Mutating a nanobody against an organic solvent tolerance-like domain

The starting design is a 113-residue nanobody that sits with its CDR2 along the strands of a bacterial organic solvent tolerance-like N-terminal domain-containing protein. All structures and changes in binding here are computed predictions, unconfirmed by measurement.

Target: MEARKKENLVIFRGDVVAQQKDYTLYSRELHVYYADGQEIKEMIATGDVRIVQSDKVATGEKAVYTKVNRAVVLTGNPQVEQDCDVVKGEKIIIYLDEDKSVVEGSGDNRVTVIMHPKDEKTKAKCR

Starting nanobody: QVQLVESGGGLVQPGRSLRLSCAASGYPVRYYQAAWYRQAPGKQRELVASIFPEGLTIYADSVKGRFTISRDNGKNTVYLQMNSLKPEDTAVYYCNVDALEYWGQGTQVTVSS

Backbone model:
Amino acid sequence: MEARKKENLVIFRGDVVAQQKDYTLYSRELHVYYADGQEIKEMIATGDVRIVQSDKVATGEKAVYTKVNRAVVLTGNPQVEQDCDVVKGEKIIIYLDEDKSVVEGSGDNRVTVIMHPKDEKTKAKCR
Amino acid sequence: QVQLVESGGGLVQPGRSLRLSCAASGYPVRYYQAAWYRQAPGKQRELVASIFPEGLTIYADSVKGRFTISRDNGKNTVYLQMNSLKPEDTAVYYCNVDALEYWGQGTQVTVSS
């Protein structure tokens, strides 16, 4: 961990595992930007990013969380998998308060809404 | 004056559990990032776990799923629950508050048959 207090920044390096509520994030590096009182304003994860919530798994190369939007924007060949469905795009937006994901494709307004991770048993194995 | 006092270390067998405590005075931990570090003989100090005021927790991959960092704001205390201890976890464990600013004196954890 490296602290850059003048920049309100803490940097975590080397196979980072971050957890909050029912979200778990894996990455090679995580930058945490905070305000006075160490309230988190923004987080940037890079390097083989994987975000897990129950049965929903999102992957990409970079994830940016902002407190203003209460959302995570995943880029770098992003995809989300849930219930044996895999959706790919150029940008995936995970809205934390609504438990939904929006997938945006290139040059089109393709939107996929994944409403809620399920807590029940998986109905079928993915093949 | 900020003071951090660790306790809960000891000698235990592999597979057992320990709970470390870091009691803080002069500094309200609820507003600041806190962490546990460890240092084995001949090695550099390494991050074990960190917790932020909003509840975000961060773990080294080597302890993920075995260790849990937590905080009790009413007691102004930070905890590290260490389960499934391995000989490789043998180290002096240090409490840290406010991103490397304040440190305790450390508590020894030894995992050995």

Numbering is sequential along each chain, with no antibody scheme. The nanobody's Phe52, Leu56 and Ile58 cover a hydrophobic patch that includes the target's Phe12, Ala18, Leu30, Val32, Ile40 and Met43. Its Thr57 and Tyr59 pair backbone to backbone with the target's Gln19 and Val17. CDR1 lies by the target's Gln38, and CDR3 reaches the target's N-terminus, where both Asp98 and Glu101 form salt bridges to Lys5. Each round mutates the baseline, meaning the best nanobody so far, and is compared with it.

Round 1 is Pro53Ser + Ile58Phe, which seems to hurt predicted binding badly. Ser53 keeps proline's contact with the target's Gln38 and adds a hydrogen bond to its backbone, while the nanobody's Asp98 loses its bond to that residue. Phe58 meets the same target residues as isoleucine: Phe12, Ala18 and Leu30. The ring may be too bulky, or the loop may miss proline's rigidity.

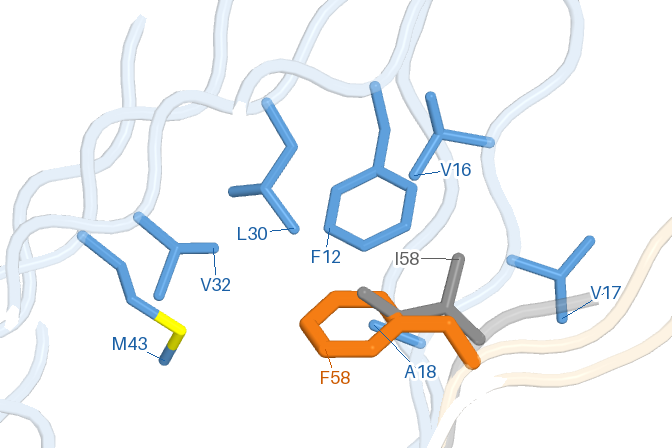
Ile58Phe near the target's Phe12, Ala18 and Leu30, with the old side chain gray, the new one orange and target residues blue. Only one of the repeated predictions is pictured each time, with dashes for its possible hydrogen bonds; the description keeps to bonds found in a majority of the models.

In round 2, swapping in Tyr31Phe + Leu100Ser is expected to leave binding about as good. Either ring at 31 only grazes the target's Gly37 and Gln38. Serine gives up most of leucine's packing on the target's Met1 and Ala3, so that contact looks dispensable.

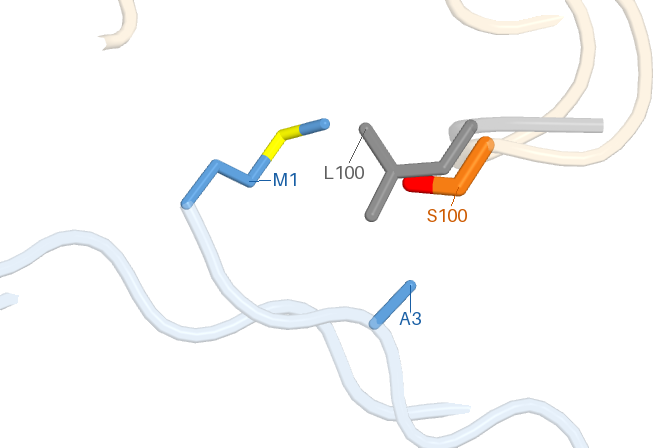
Leu100Ser beside the target's Met1 and Ala3.

In round 3, the predicted affinity with Tyr31Arg + Asn96Leu roughly equals the baseline's. Arg31 stays at the fringe, and Leu96, like asparagine, hardly reaches the target's Met1. The nanobody's Tyr37 gains a hydrogen bond to the Met1 backbone, to no evident benefit.

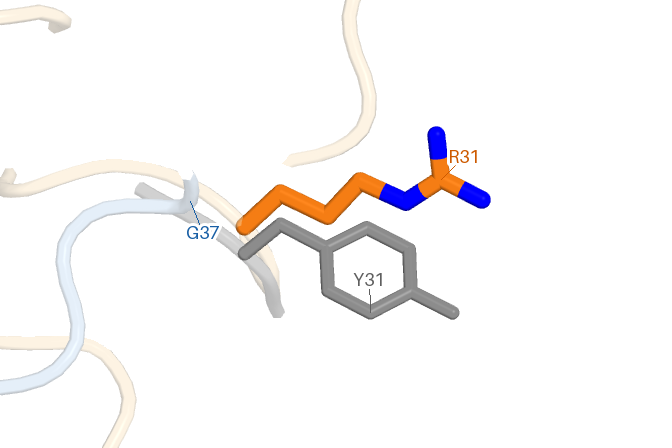
Tyr31Arg near the target's Gly37.

Round 4, Tyr32Arg + Ser50Pro, comes out flat in predicted affinity. Arg32 rests on the target's Gln38 and Pro50 on its Phe12, as their predecessors do. Nearby contacts reshuffle, and the nanobody's Asp98 loses its salt bridge to the target's Lys5, which suggests that this charge pair is not essential.

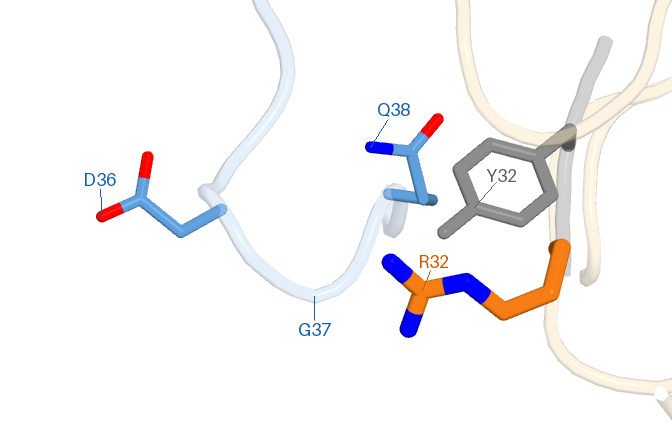
Tyr32Arg beside the target's Asp36, Gly37 and Gln38.

Round 5 tries Ile58Leu + Tyr59Phe, and the model says it hurts. Phe59 preserves the backbone pairing with the target's Val17, and Leu58 keeps isoleucine's partners, but the nanobody's Ser50 comes off the target's Phe12. Leucine branches farther from the backbone than isoleucine and may suit this strand less well.

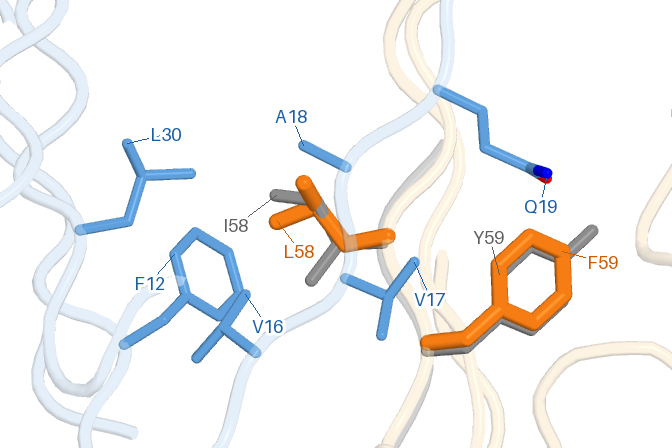
Ile58Leu + Tyr59Phe by the target's Phe12, Val17, Ala18, Gln19 and Leu30.

Round 6 swaps in Gly55Phe + Leu100Phe, giving a weaker predicted binder. Phe100 adds the target's Glu2 to leucine's contacts. Phe55 only brushes the target's Gln19, and the neighboring Leu56 loses its packing on the target's Gln20. Glycine allows backbone angles that other residues resist, so replacing it may strain the CDR2 turn.

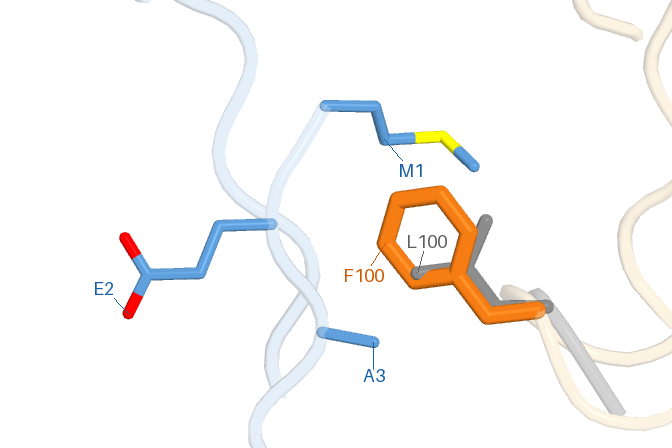
Leu100Phe beside the target's Met1, Glu2 and Ala3.

In round 7, the predicted affinity with Ala34Met + Thr57Glu exceeds the baseline's. Neither residue at 34 has a steady target contact. Glu57 keeps the backbone pairing with the target's Gln19 but drops threonine's additional hydrogen bond. The target's Met1 shifts from the nanobody's Tyr37 to its Leu47 and Ile58, and the nanobody's Glu54 no longer sits close to the like-charged target Glu39. Less repulsion could help, though neither mutation can be credited alone. Both go into the baseline.

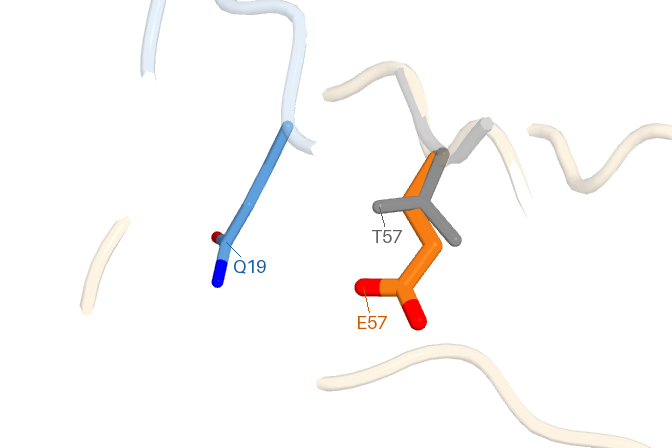
Thr57Glu beside the target's Gln19.

Round 8, Phe52Val + Asp98Met, sends predicted affinity down. In this baseline Phe52 spans the target's Phe12, Val32, Tyr34 and Ile40, whereas valine reaches only Ile40. Met98 cannot make aspartate's salt bridge to the target's Lys5. Since round 4 tolerates losing that bridge, the lost aromatic packing is the likelier cause.

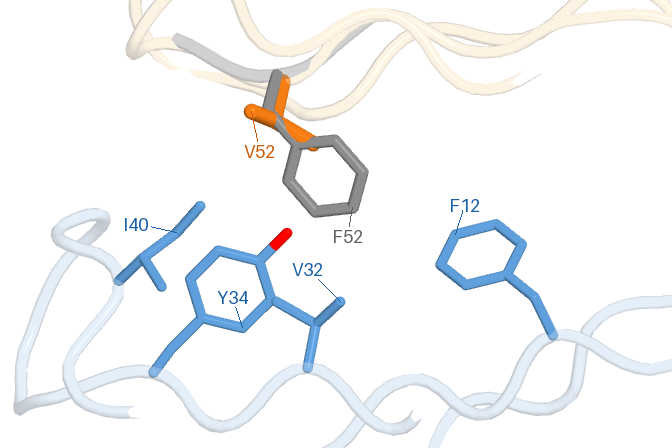
Phe52Val among the target's Phe12, Val32, Tyr34 and Ile40.

In round 9, Tyr31Phe + Ile58Leu seems to hurt predicted binding. Phe31 remains peripheral. Leu58 trades the target's Met1 for its Leu30, while the nanobody's Leu56 slips off the target's Gln20 and Ile40. With Tyr31Phe apparently harmless in round 2, suspicion again falls on leucine at 58.

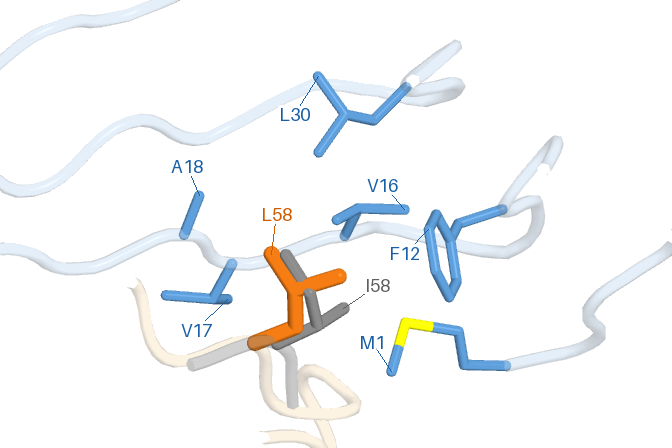
Ile58Leu near the target's Met1, Phe12, Ala18 and Leu30.

Swapping in Ser50Ala + Leu56Arg in round 10 leaves a far weaker predicted binder. The model cannot place it reliably, so there are no new contacts to read. In the baseline, Ser50 touches the target's Phe12 and Leu56 nestles against its Gln20, Ile40 and Met43. A long, charged arginine is plausibly a poor match for that largely greasy spot.

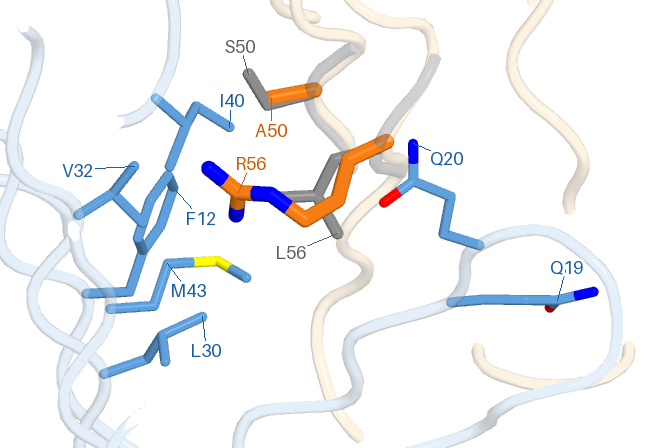
Leu56Arg + Ser50Ala laid onto the baseline's pose, near the target's Phe12, Gln20, Ile40 and Met43.

In round 11, the predicted affinity with Ile58Val + Ala99Phe tops the baseline's. The smaller Val58 keeps only the target's Phe12, letting go of Met1 and Ala18. Where alanine has no steady contact, Phe99 lies against the target's Val10, Tyr34 and Gln38. The target's Met1 also moves back toward the nanobody's Gln33 and Tyr37. Covering fresh hydrophobic surface with a ring is the natural explanation, though the pair is not separated here. Both mutations join the baseline.

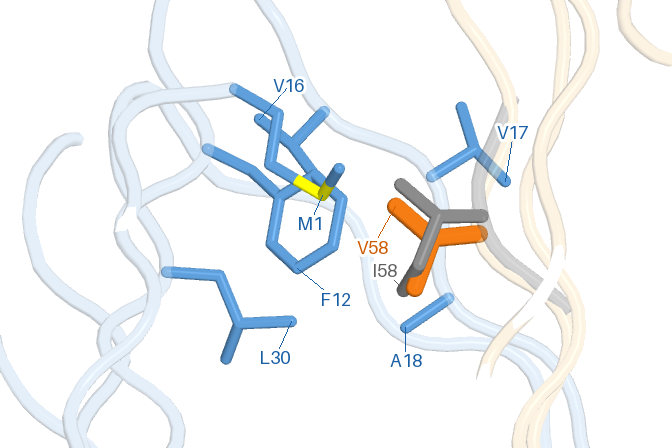
Ile58Val near the target's Met1, Phe12, Ala18 and Leu30.

Round 12, Ser50Phe + Leu56Glu, takes predicted affinity sharply down, and no dependable pose emerges. Glutamate would put a charge where leucine meets the target's Ile40 and Met43, and burying a charge is costly. Phe50 might also crowd the target's Phe12.

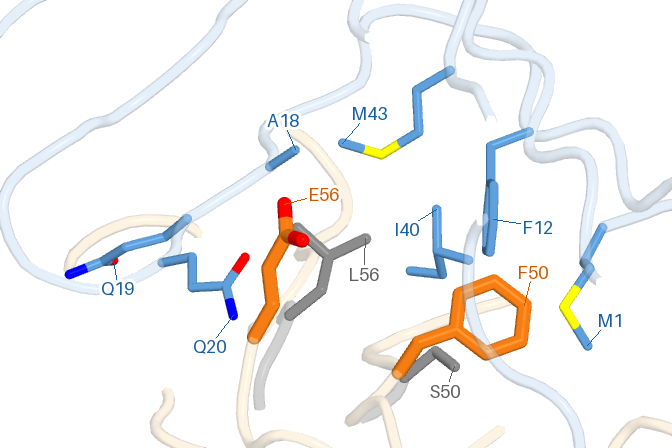
Leu56Glu + Ser50Phe laid onto the baseline's pose, near the target's Phe12, Gln20, Ile40 and Met43.

Round 13 brings Tyr31Phe + Gly55Arg, which looks harmful in the model. Both positions stay on the margin of the interface, yet the nanobody's Leu56 loses the target's Gln20, just as in round 6. Two very different side chains at 55 accompany the same loss, supporting the idea that the turn needs glycine.

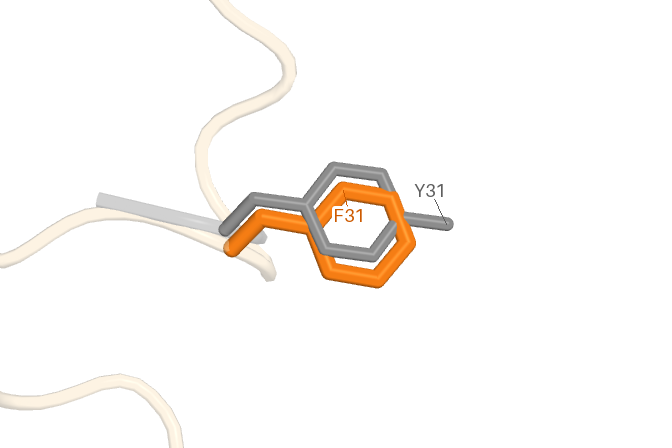
Tyr31Phe, with no target residue close enough to be drawn.

In round 14, Tyr32Leu + Ser50Trp is expected to make a weaker binder. Leu32, like the baseline's tyrosine, scarcely meets the target's Gln38. Trp50 extends serine's contact with the target's Phe12 to Met1 and Val10, but the nanobody's Gln33 and Tyr37 lose interactions with Met1, and its Asp61 loses backbone pairing with the target's Asp15. The large ring may gain its contacts by displacing others.

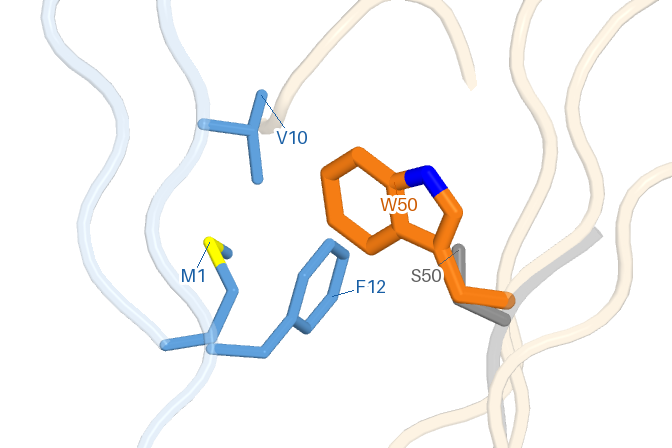
Ser50Trp beside the target's Met1, Val10 and Phe12.

In round 15, the predicted affinity with Leu56Ile + Asp98Glu trails the baseline's by a long way. Both changes are conservative, but the complex no longer settles into a trustworthy pose. Isoleucine's branching may not fit leucine's place by the target's Ile40 and Met43, or the longer Glu98 may upset aspartate's hydrogen bonds to the target's Lys5 and Gln38.

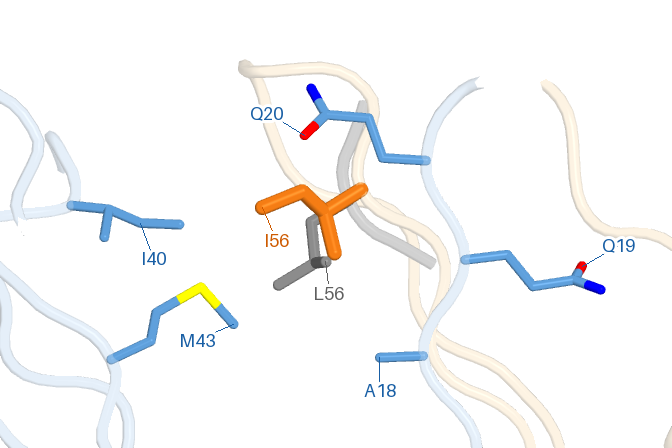
Leu56Ile near the target's Gln20, Ile40 and Met43.

Round 16, Tyr31Met + Val58Ile, leaves predicted affinity about level. Met31 is as peripheral as tyrosine, and restoring Ile58 regains the target's Ala18 while the nanobody's Ser50 loses the target's Phe12. Valine and isoleucine look interchangeable, which points to Phe99 as the likely source of the gain in round 11. The baseline keeps Tyr31 and Val58.

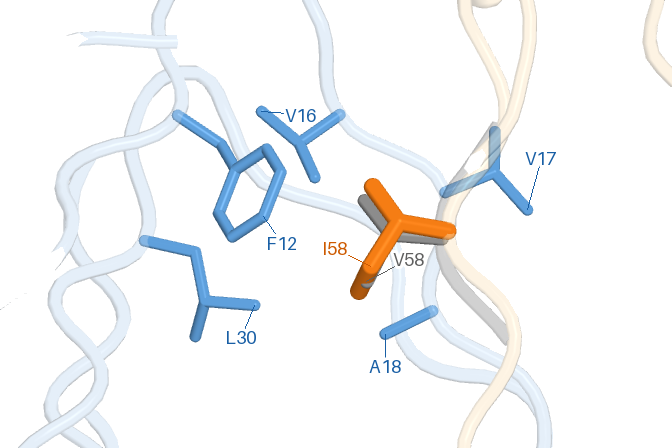
Val58Ile near the target's Phe12, Ala18 and Leu30.

In round 17, Tyr32His + Leu56Phe seems to hurt predicted binding severely. His32 stays marginal. Phe56 retains leucine's partners and adds the target's Tyr65, while the nanobody's Phe52 comes off the target's Val10 and its Gln33 and Tyr37 lose interactions with the target's Met1. The contacts hardly explain so large a drop, but every replacement of Leu56 so far hints that shape matters as well as hydrophobicity.

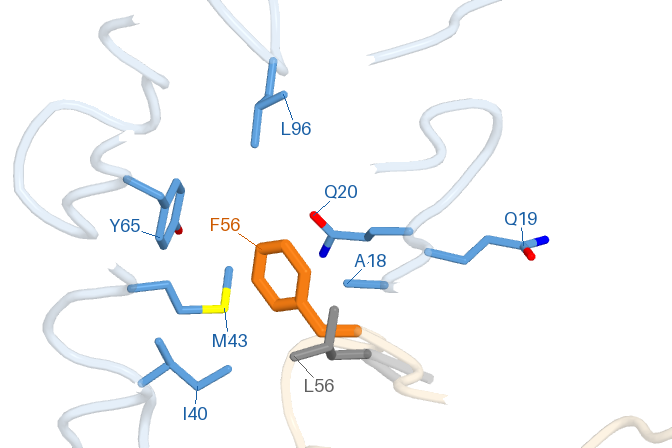
Leu56Phe near the target's Gln20, Ile40, Met43 and Tyr65.

Swapping in Ser50Thr + Val58Trp in round 18 gives a much weaker predicted binder, with no reliable pose. Both original residues touch the target's Phe12, and enlarging them together probably overfills the space. That would fit the result with Phe58 in round 1, although Thr50 may contribute.

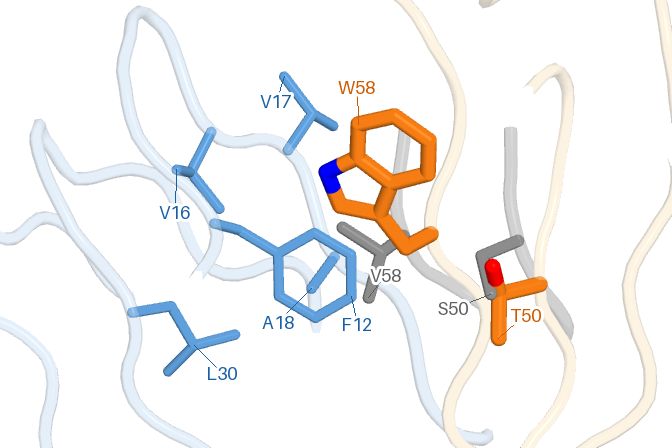
Val58Trp + Ser50Thr laid onto the baseline's pose, near the target's Phe12, Ala18 and Leu30.

The best design overall comes from round 11 and carries Ala34Met + Thr57Glu + Ile58Val + Ala99Phe. It is predicted to bind better than the start, and its interface is modelled with confidence.

Final nanobody: QVQLVESGGGLVQPGRSLRLSCAASGYPVRYYQMAWYRQAPGKQRELVASIFPEGLEVYADSVKGRFTISRDNGKNTVYLQMNSLKPEDTAVYYCNVDFLEYWGQGTQVTVSS

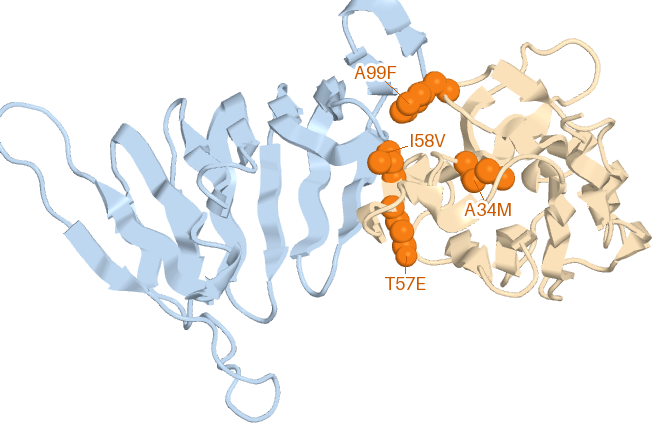
The final complex, with the target pale blue, the nanobody pale orange and side chains that differ from the start as orange spheres.

For this target, the predictions favor a closely fitted hydrophobic CDR2. On the nanobody, that means Phe52 over the target's Phe12, Val32 and Ile40, Leu56 against its Ile40 and Met43, and valine or isoleucine at 58 beside its Phe12. Keep Gly55 in the turn and a small residue at 50, where serine and proline are both tolerated. Preserve the backbone pairing of positions 57 and 59 with the target's Gln19 and Val17. In CDR3, the predictions favor phenylalanine at 99, covering the target's Val10 and Tyr34, and Asp98 is the safest choice next to it. Met34 and Glu57 are favored as a pair.

Nanobody positions 31, 32, 96 and 100 accept some substitutions but show no predicted gain. The changes to avoid are charge or a different shape at 56, leucine or an aromatic at 58, shrinking 52, and bulk at 50 or 55. Since mutations always come in pairs here, these preferences are inferences, strongest at 55, 56 and 58, where the pattern repeats.